The starting design is an 85-residue minibinder set against a conjugative transposon protein, whose sequence here may cover just one domain.

Target sequence: MELKHVVPIMKDTFGHLEFAGEGNVEQRRVNGRLTTVSRSYNLYSDVQRADDIEVILPHTAGEKFFEFEETIQLVNPRIVAEGYKIGERGFTNYILHADDMVKA

Starting design: QNHRRKLSFRELLARAMAVGIRPILGLPAEPDPDGLFSSSDVEVTEDRDGRKFRFRIDSAYPVLVAEVPESDLSPEQIANVRRHQ

Predicted structure:
Amino acid sequence: MELKHVVPIMKDTFGHLEFAGEGNVEQRRVNGRLTTVSRSYNLYSDVQRADDIEVILPHTAGEKFFEFEETIQLVNPRIVAEGYKIGERGFTNYILHADDMVKA
Amino acid sequence: QNHRRKLSFRELLARAMAVGIRPILGLPAEPDPDGLFSSSDVEVTEDRDGRKFRFRIDSAYPVLVAEVPESDLSPEQIANVRRHQ
């Protein structure tokens, strides 16, 4: 049975999170129309110091606006296994998702 | 230049899953060309009341502490996790 996701312990894994900028918008064509599926955002973590942390929110969370370095928290965060292929070879990404991002 | 940025957080996280958590579950290993993590770097704690396992991977970046509910695991995977140290 493949592992679909894990639930991070936010304090130990990410510590203090700050908004670091807007990321990407994922869209999918539905009945000839482009529909927003998700939006990503970049965060700073005082635990994960090597790089920005990307989080993906569903479109139902709405578009998020924060000031640079504003303290935030994630609602129902999870690290999701997402499969993809390059040619015939399969690979797995592990992506941070949350239901929402709010001012802490 | 900062060579730590050669791998993104996503890439480092993928390594932690591929050679840390997945092998403990008995899942097929995924490639780890950098050798940053091994299953011996993973500390497992069982929370029987909450019916979940906690995995702590505390080698260099990234640090990952995560939980997996037993309901997401097969009986064989649960047995594999319990066998791990």

The binder's third strand pairs with the target's backbone at Val7 and Ile9. Its first helix lays Phe9, Leu13, Met17 and Leu25 across a largely nonpolar surface, while its Arg10 and Arg22 form salt bridges with target Glu54 and Glu2. All structures and outcomes described here are computed predictions, not laboratory measurements.

Every swap is made in the binder, and each mutant is compared with its parent, the best design up to that point.

## Positions 65 and 67

What happens on changing valine 65 to methionine and glutamate 67 to valine?

Prediction: The pair is expected to reduce affinity, so the parent stays. The original residues make backbone hydrogen bonds with target Ile9 and Val7, and both rest against that isoleucine. The new side chains may disturb this strand pairing, but the mutant cannot be placed reliably enough to tell.

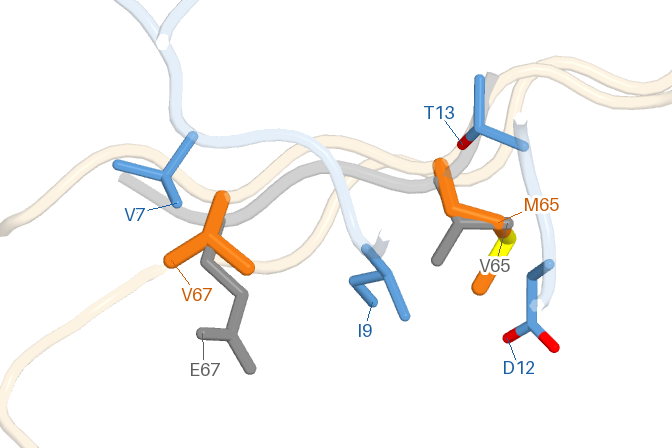
Valine 65 to methionine and glutamate 67 to valine near target Val7, Ile9, Asp12 and Thr13, with old side chains gray, new ones orange and target residues blue. In every panel, a dashed line is a polar contact in that particular model; a bond that most other predictions lack is treated as absent in the text.

## Positions 10 and 68

How does the binder respond to arginine 10 to alanine with valine 68 to isoleucine?

Prediction: This mutant is expected to enhance affinity and becomes the parent. Ile68 keeps valine's contacts with target Leu3 and Val6, and its extra carbon may fill that nonpolar patch better. Ala10 gives up the salt bridge to target Glu54, which therefore seems dispensable. Neither swap can be credited alone.

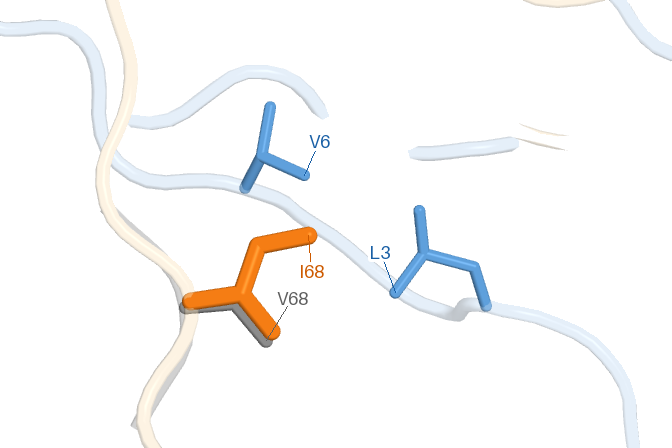
Valine 68 to isoleucine beside target Leu3 and Val6.

## Positions 59 and 66

What comes of serine 59 to asparagine and alanine 66 to valine?

Prediction: Enhanced affinity is expected, and both swaps carry forward. Ala66 reaches only Val6 on the target, whereas Val66 also meets Val7 and Pro8 there. Valine suits a strand and offers more nonpolar surface. It is the likelier contributor, since position 59 makes no lasting contact either way, but it is not tested separately.

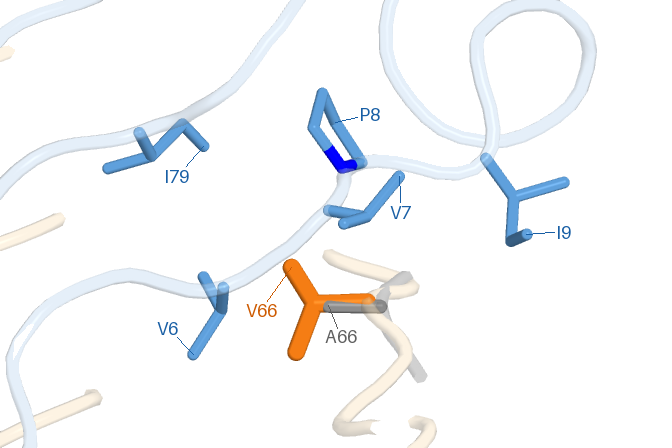
Alanine 66 to valine among target Val6, Val7, Pro8, Ile9 and Ile79.

## Positions 27 and 64

What is the effect of leucine 27 to tyrosine plus leucine 64 to alanine?

Prediction: Together they are expected to reduce affinity sharply, and neither is kept. Leu27 only grazes the target's first three residues, and Leu64 just brushes target Thr13. Such light contacts do not explain the loss, and the mutant's placement is too uncertain to help.

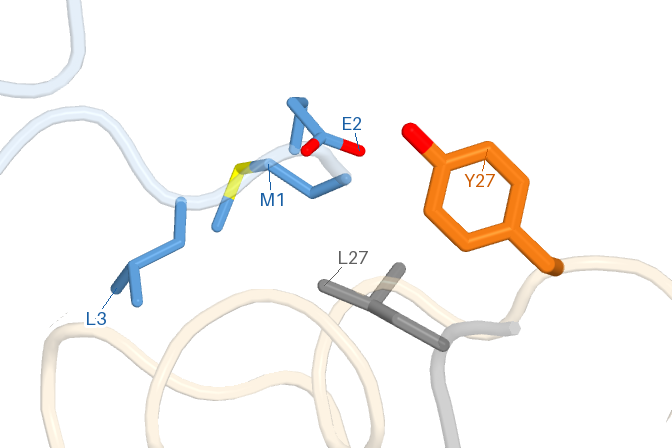
Leucine 27 to tyrosine, laid onto the parent's pose, near target Met1, Glu2 and Leu3.

## Positions 9 and 66

What follows from phenylalanine 9 to alanine and valine 66 to lysine?

Prediction: A large reduction in affinity is expected, leaving the parent in place. Phe9 nestles against target Phe14, Gln48 and Ile53, while Val66 covers target Val6 through Pro8. The mutant has no dependable modelled position, but either swap could hurt: alanine removes a broad ring, and lysine brings charge to a nonpolar patch.

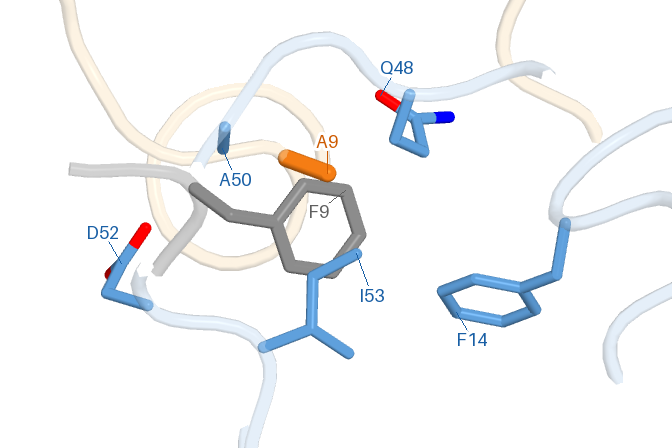
Phenylalanine 9 to alanine, overlaid on the parent's pose, with target Phe14, Gln48 and Ile53.

## Positions 22 and 25

How do arginine 22 to tyrosine and leucine 25 to methionine fare?

Prediction: They are expected to reduce affinity greatly and are set aside. Met25 still leans on target Leu3, but Tyr22 trades the salt bridge with target Glu2 for a hydrogen bond to target Tyr94. A neutral bond may be a poor substitute for the charge pair, though the more flexible methionine could share the blame.

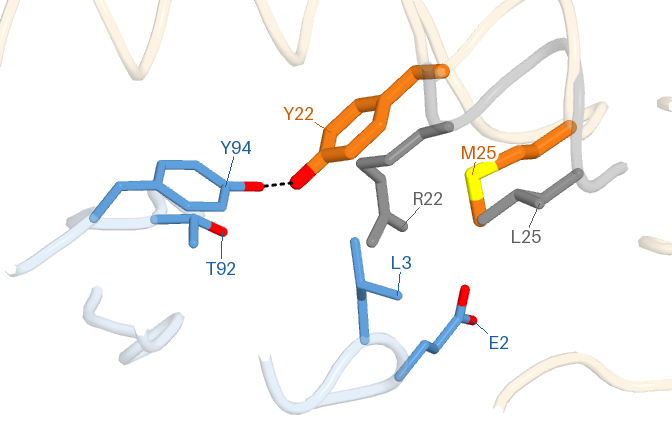
Arginine 22 to tyrosine and leucine 25 to methionine near target Glu2, Leu3, Thr92 and Tyr94.

## Position 62

What does proline 62 to threonine do by itself?

Prediction: The swap is expected to enhance affinity and joins the parent. Proline hardly reaches target Gln48, while threonine hydrogen-bonds to it and adds a backbone hydrogen bond with target Arg49. Threonine has a hydroxyl and a backbone NH, both absent from proline, which probably suits this polar loop. Binder Lys6, Ser8 and Phe9 also gain contacts at target Asp51 and Asp52.

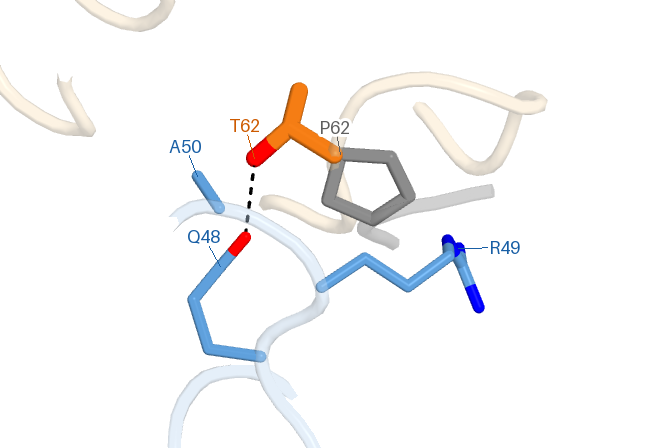
Proline 62 to threonine beside target Gln48, Arg49 and Ala50.

## Positions 9 and 58

Where do phenylalanine 9 to leucine and aspartate 58 to glycine lead?

Prediction: Affinity is expected to be much reduced, so the parent stands. Leu9 still touches target Phe14 and Ile53 but loses the contacts at target Gln48, Ala50 and Asp51, suggesting that it is too small to span the site. Gly58 also drops a salt bridge to target Arg49, so the two effects are entangled.

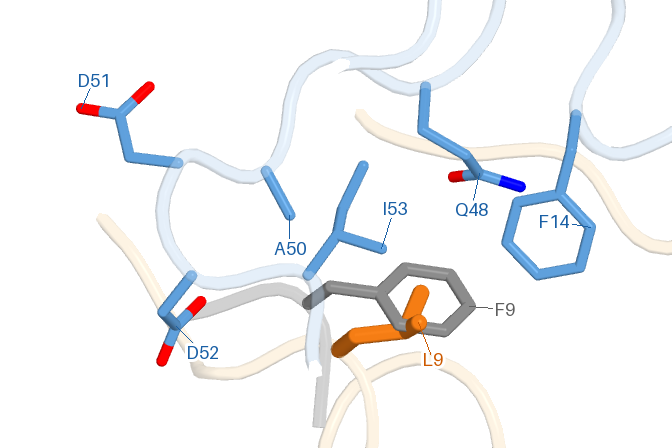
Phenylalanine 9 to leucine among target Phe14, Gln48, Ala50, Asp51 and Ile53.

## Position 9

What about phenylalanine 9 to valine alone?

Prediction: This single swap is expected to reduce affinity steeply and is not retained. Val9 reaches target Gln48, Ala50 and Ile53 but no longer the target's Phe14, and neighboring binder residues lose contacts too. Alongside the alanine and leucine mutants, this suggests that the site needs the breadth of an aromatic ring as well as nonpolar character.

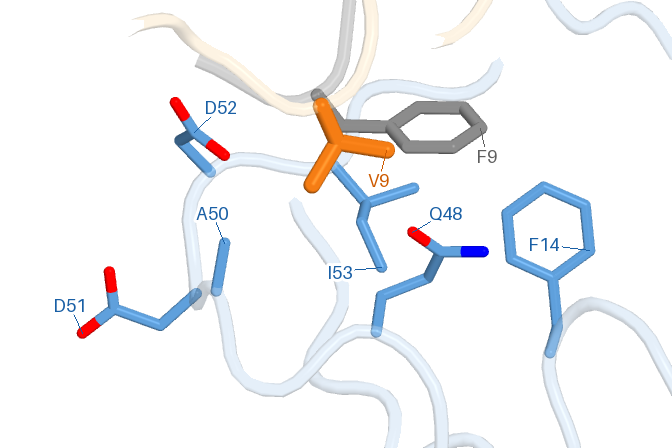
Phenylalanine 9 to valine with target Phe14, Gln48, Ala50 and Ile53.

## Position 73

How does leucine 73 to isoleucine compare?

Prediction: Affinity is expected to stay about the same, and the parent keeps its leucine. Both side chains merely skim target Met1 and Leu3 from a binder loop. With so little contact, moving a branch point probably matters little.

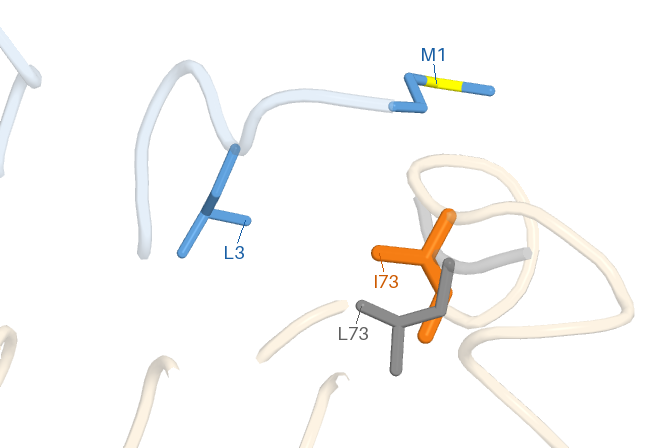
Leucine 73 to isoleucine near target Met1 and Leu3.

## Positions 6 and 68

What results from lysine 6 to asparagine with isoleucine 68 to tryptophan?

Prediction: The combination is expected to reduce affinity and is dropped. Asn6 loses the salt bridge to target Asp51. Trp68 stays on target Leu3 and Val6 and even adds a hydrogen bond to the backbone of target His5. The ring's bulk, the lost charge or both may outweigh that bond.

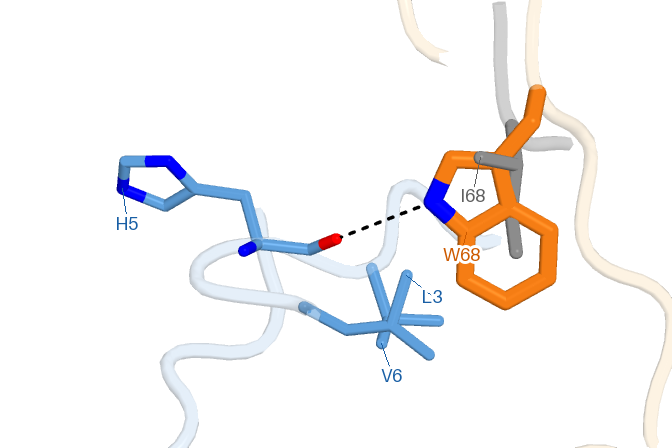
Isoleucine 68 to tryptophan beside target Leu3, His5 and Val6.

## Positions 13 and 58

What happens with leucine 13 to phenylalanine and aspartate 58 to alanine?

Prediction: These swaps are expected to enhance affinity, giving a new parent. Phe13 keeps leucine's contacts with target Ile79 and Tyr94 and extends to target Val6, plausibly filling the nonpolar surface more completely. Binder Ala14 and Pro31 also settle against the target. The gain comes despite the loss of salt bridges from binder positions 58 and 6.

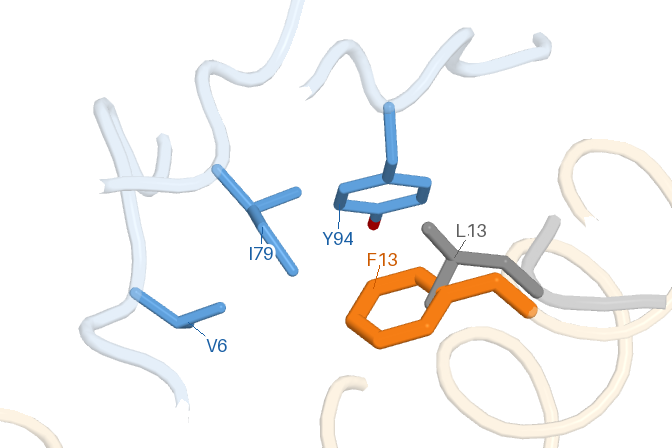
Leucine 13 to phenylalanine among target Val6, Ile79 and Tyr94.

## Position 72

What is the outcome of aspartate 72 to glutamate?

Prediction: No appreciable change in affinity is expected, so the parent remains. Aspartate lies at the fringe of target Met1 and His5, and the longer glutamate rests against that histidine. The charge is unchanged, and the added contact at the rim appears to be worth little.

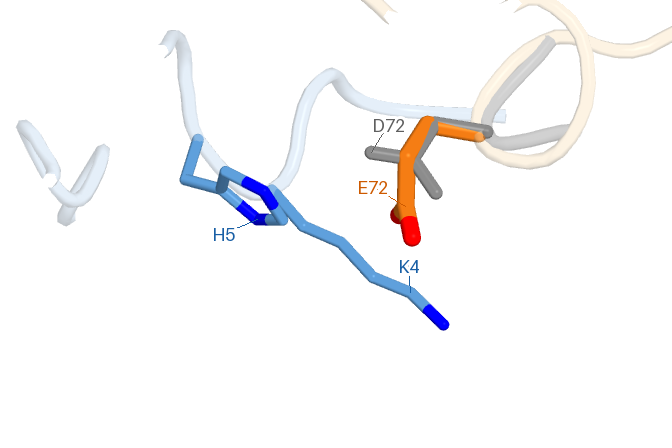
Aspartate 72 to glutamate near target Lys4 and His5.

## Positions 8 and 65

How does the design take serine 8 to asparagine and valine 65 to tryptophan?

Prediction: Strongly reduced affinity is expected, and both swaps are left behind. Position 8 still brushes target Asp52, and Trp65 retains valine's contacts with target Ile9, Asp12 and Thr13, so these contacts do not explain the result. Binder Pro31 and Val66 do lose touch with target Arg89 and Pro8, hinting that the large ring may shift the fit.

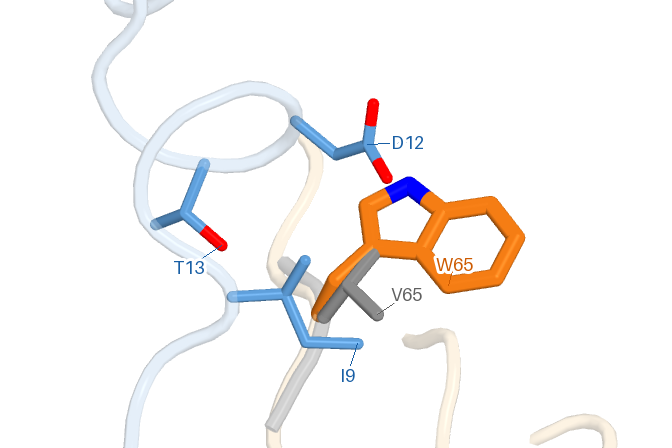
Valine 65 to tryptophan beside target Ile9, Asp12 and Thr13.

## Positions 4 and 22

What do arginine 4 to glutamine and arginine 22 to alanine bring?

Prediction: The mutant is expected to reduce affinity markedly, and the parent holds. Gln4 lacks arginine's hydrogen bonds to target Gln48, and Ala22 cannot form the salt bridge with target Glu2. Binder Glu30 also lets go of target Phe91 and Thr92. Both arginines may be polar anchors, though their shares cannot be separated here.

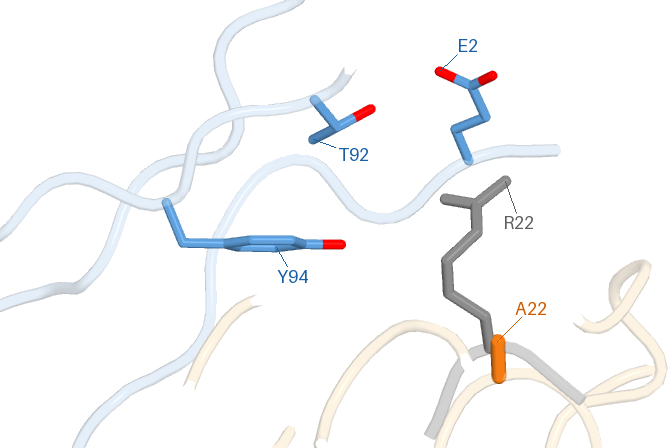
Arginine 22 to alanine with target Glu2, Thr92 and Tyr94.

## Positions 4 and 37

What if the swaps are arginine 4 to phenylalanine and phenylalanine 37 to isoleucine?

Prediction: They are expected to reduce affinity and are not adopted. Phe4 has no lasting hold on the target, and its ring cannot replace arginine's hydrogen bonds to target Gln48. Position 37 makes no regular contact before or after, although it could act through the binder's own fold.

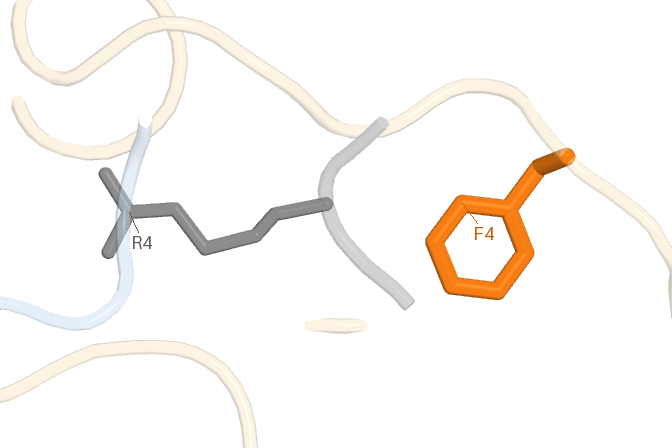
Arginine 4 to phenylalanine, with the parent laid onto the mutant's pose and no target residue near enough to draw.

## Position 13

What does changing phenylalanine 13 to leucine do?

Prediction: The reversal is expected to reduce affinity, so Phe13 stays. Leucine touches target Ile79 and Tyr94 but falls short of target Val6. Because Ala58 is present in both designs, this comparison isolates the benefit of phenylalanine, which probably comes from its longer reach.

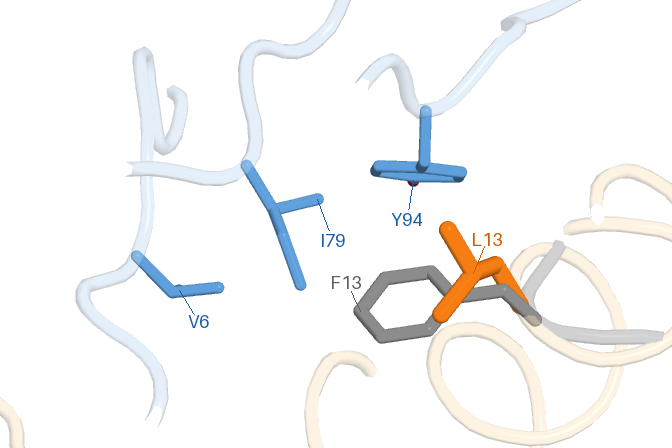
Phenylalanine 13 to leucine among target Val6, Ile79 and Tyr94.

## The best design

The best design overall is the mutant that introduces leucine 13 to phenylalanine and aspartate 58 to alanine. It inherits Ala10, Asn59, Thr62, Val66 and Ile68. Together these swaps are expected to enhance affinity greatly over the start, and the interface is modelled with confidence.

Final sequence: QNHRRKLSFAELFARAMAVGIRPILGLPAEPDPDGLFSSSDVEVTEDRDGRKFRFRIANAYTVLVVEIPESDLSPEQIANVRRHQ

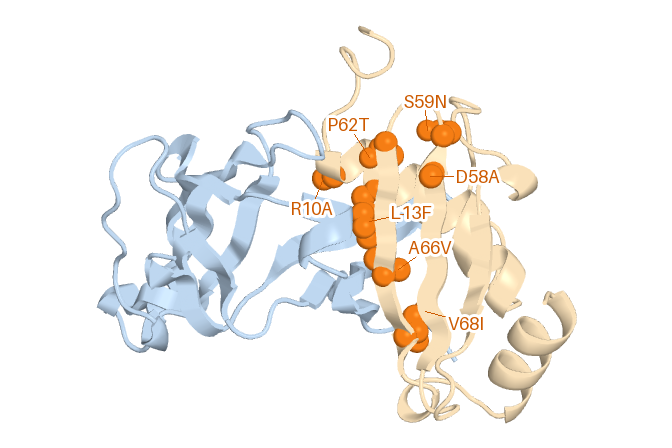
The whole final complex, with the target pale blue, the binder pale orange and side chains that differ from the start as orange spheres.

## What does this target want from a binder?

The predictions favor two aromatic anchors on the binder's first helix: Phe9 against target Phe14, Gln48 and Ile53, and Phe13 across target Val6, Ile79 and Tyr94. Along the third strand they favor backbone pairing through positions 65 and 67, with compact, branched, nonpolar side chains at 65, 66 and 68.

Around this core, the preferred polar contacts run from binder Thr62 and Arg4 to target Gln48, and from binder Arg22 to target Glu2. Salt bridges from binder positions 6, 10 and 58 appear expendable, and conservative swaps at 72 and 73 make little difference.

The clearest thing to avoid is a smaller side chain at binder position 9 or 13. With less certainty, because the swaps come in pairs, the predictions also argue against tryptophan at 65 or 68, lysine at 66, replacing Leu27 and Leu64 together, and giving up Arg4 or Arg22.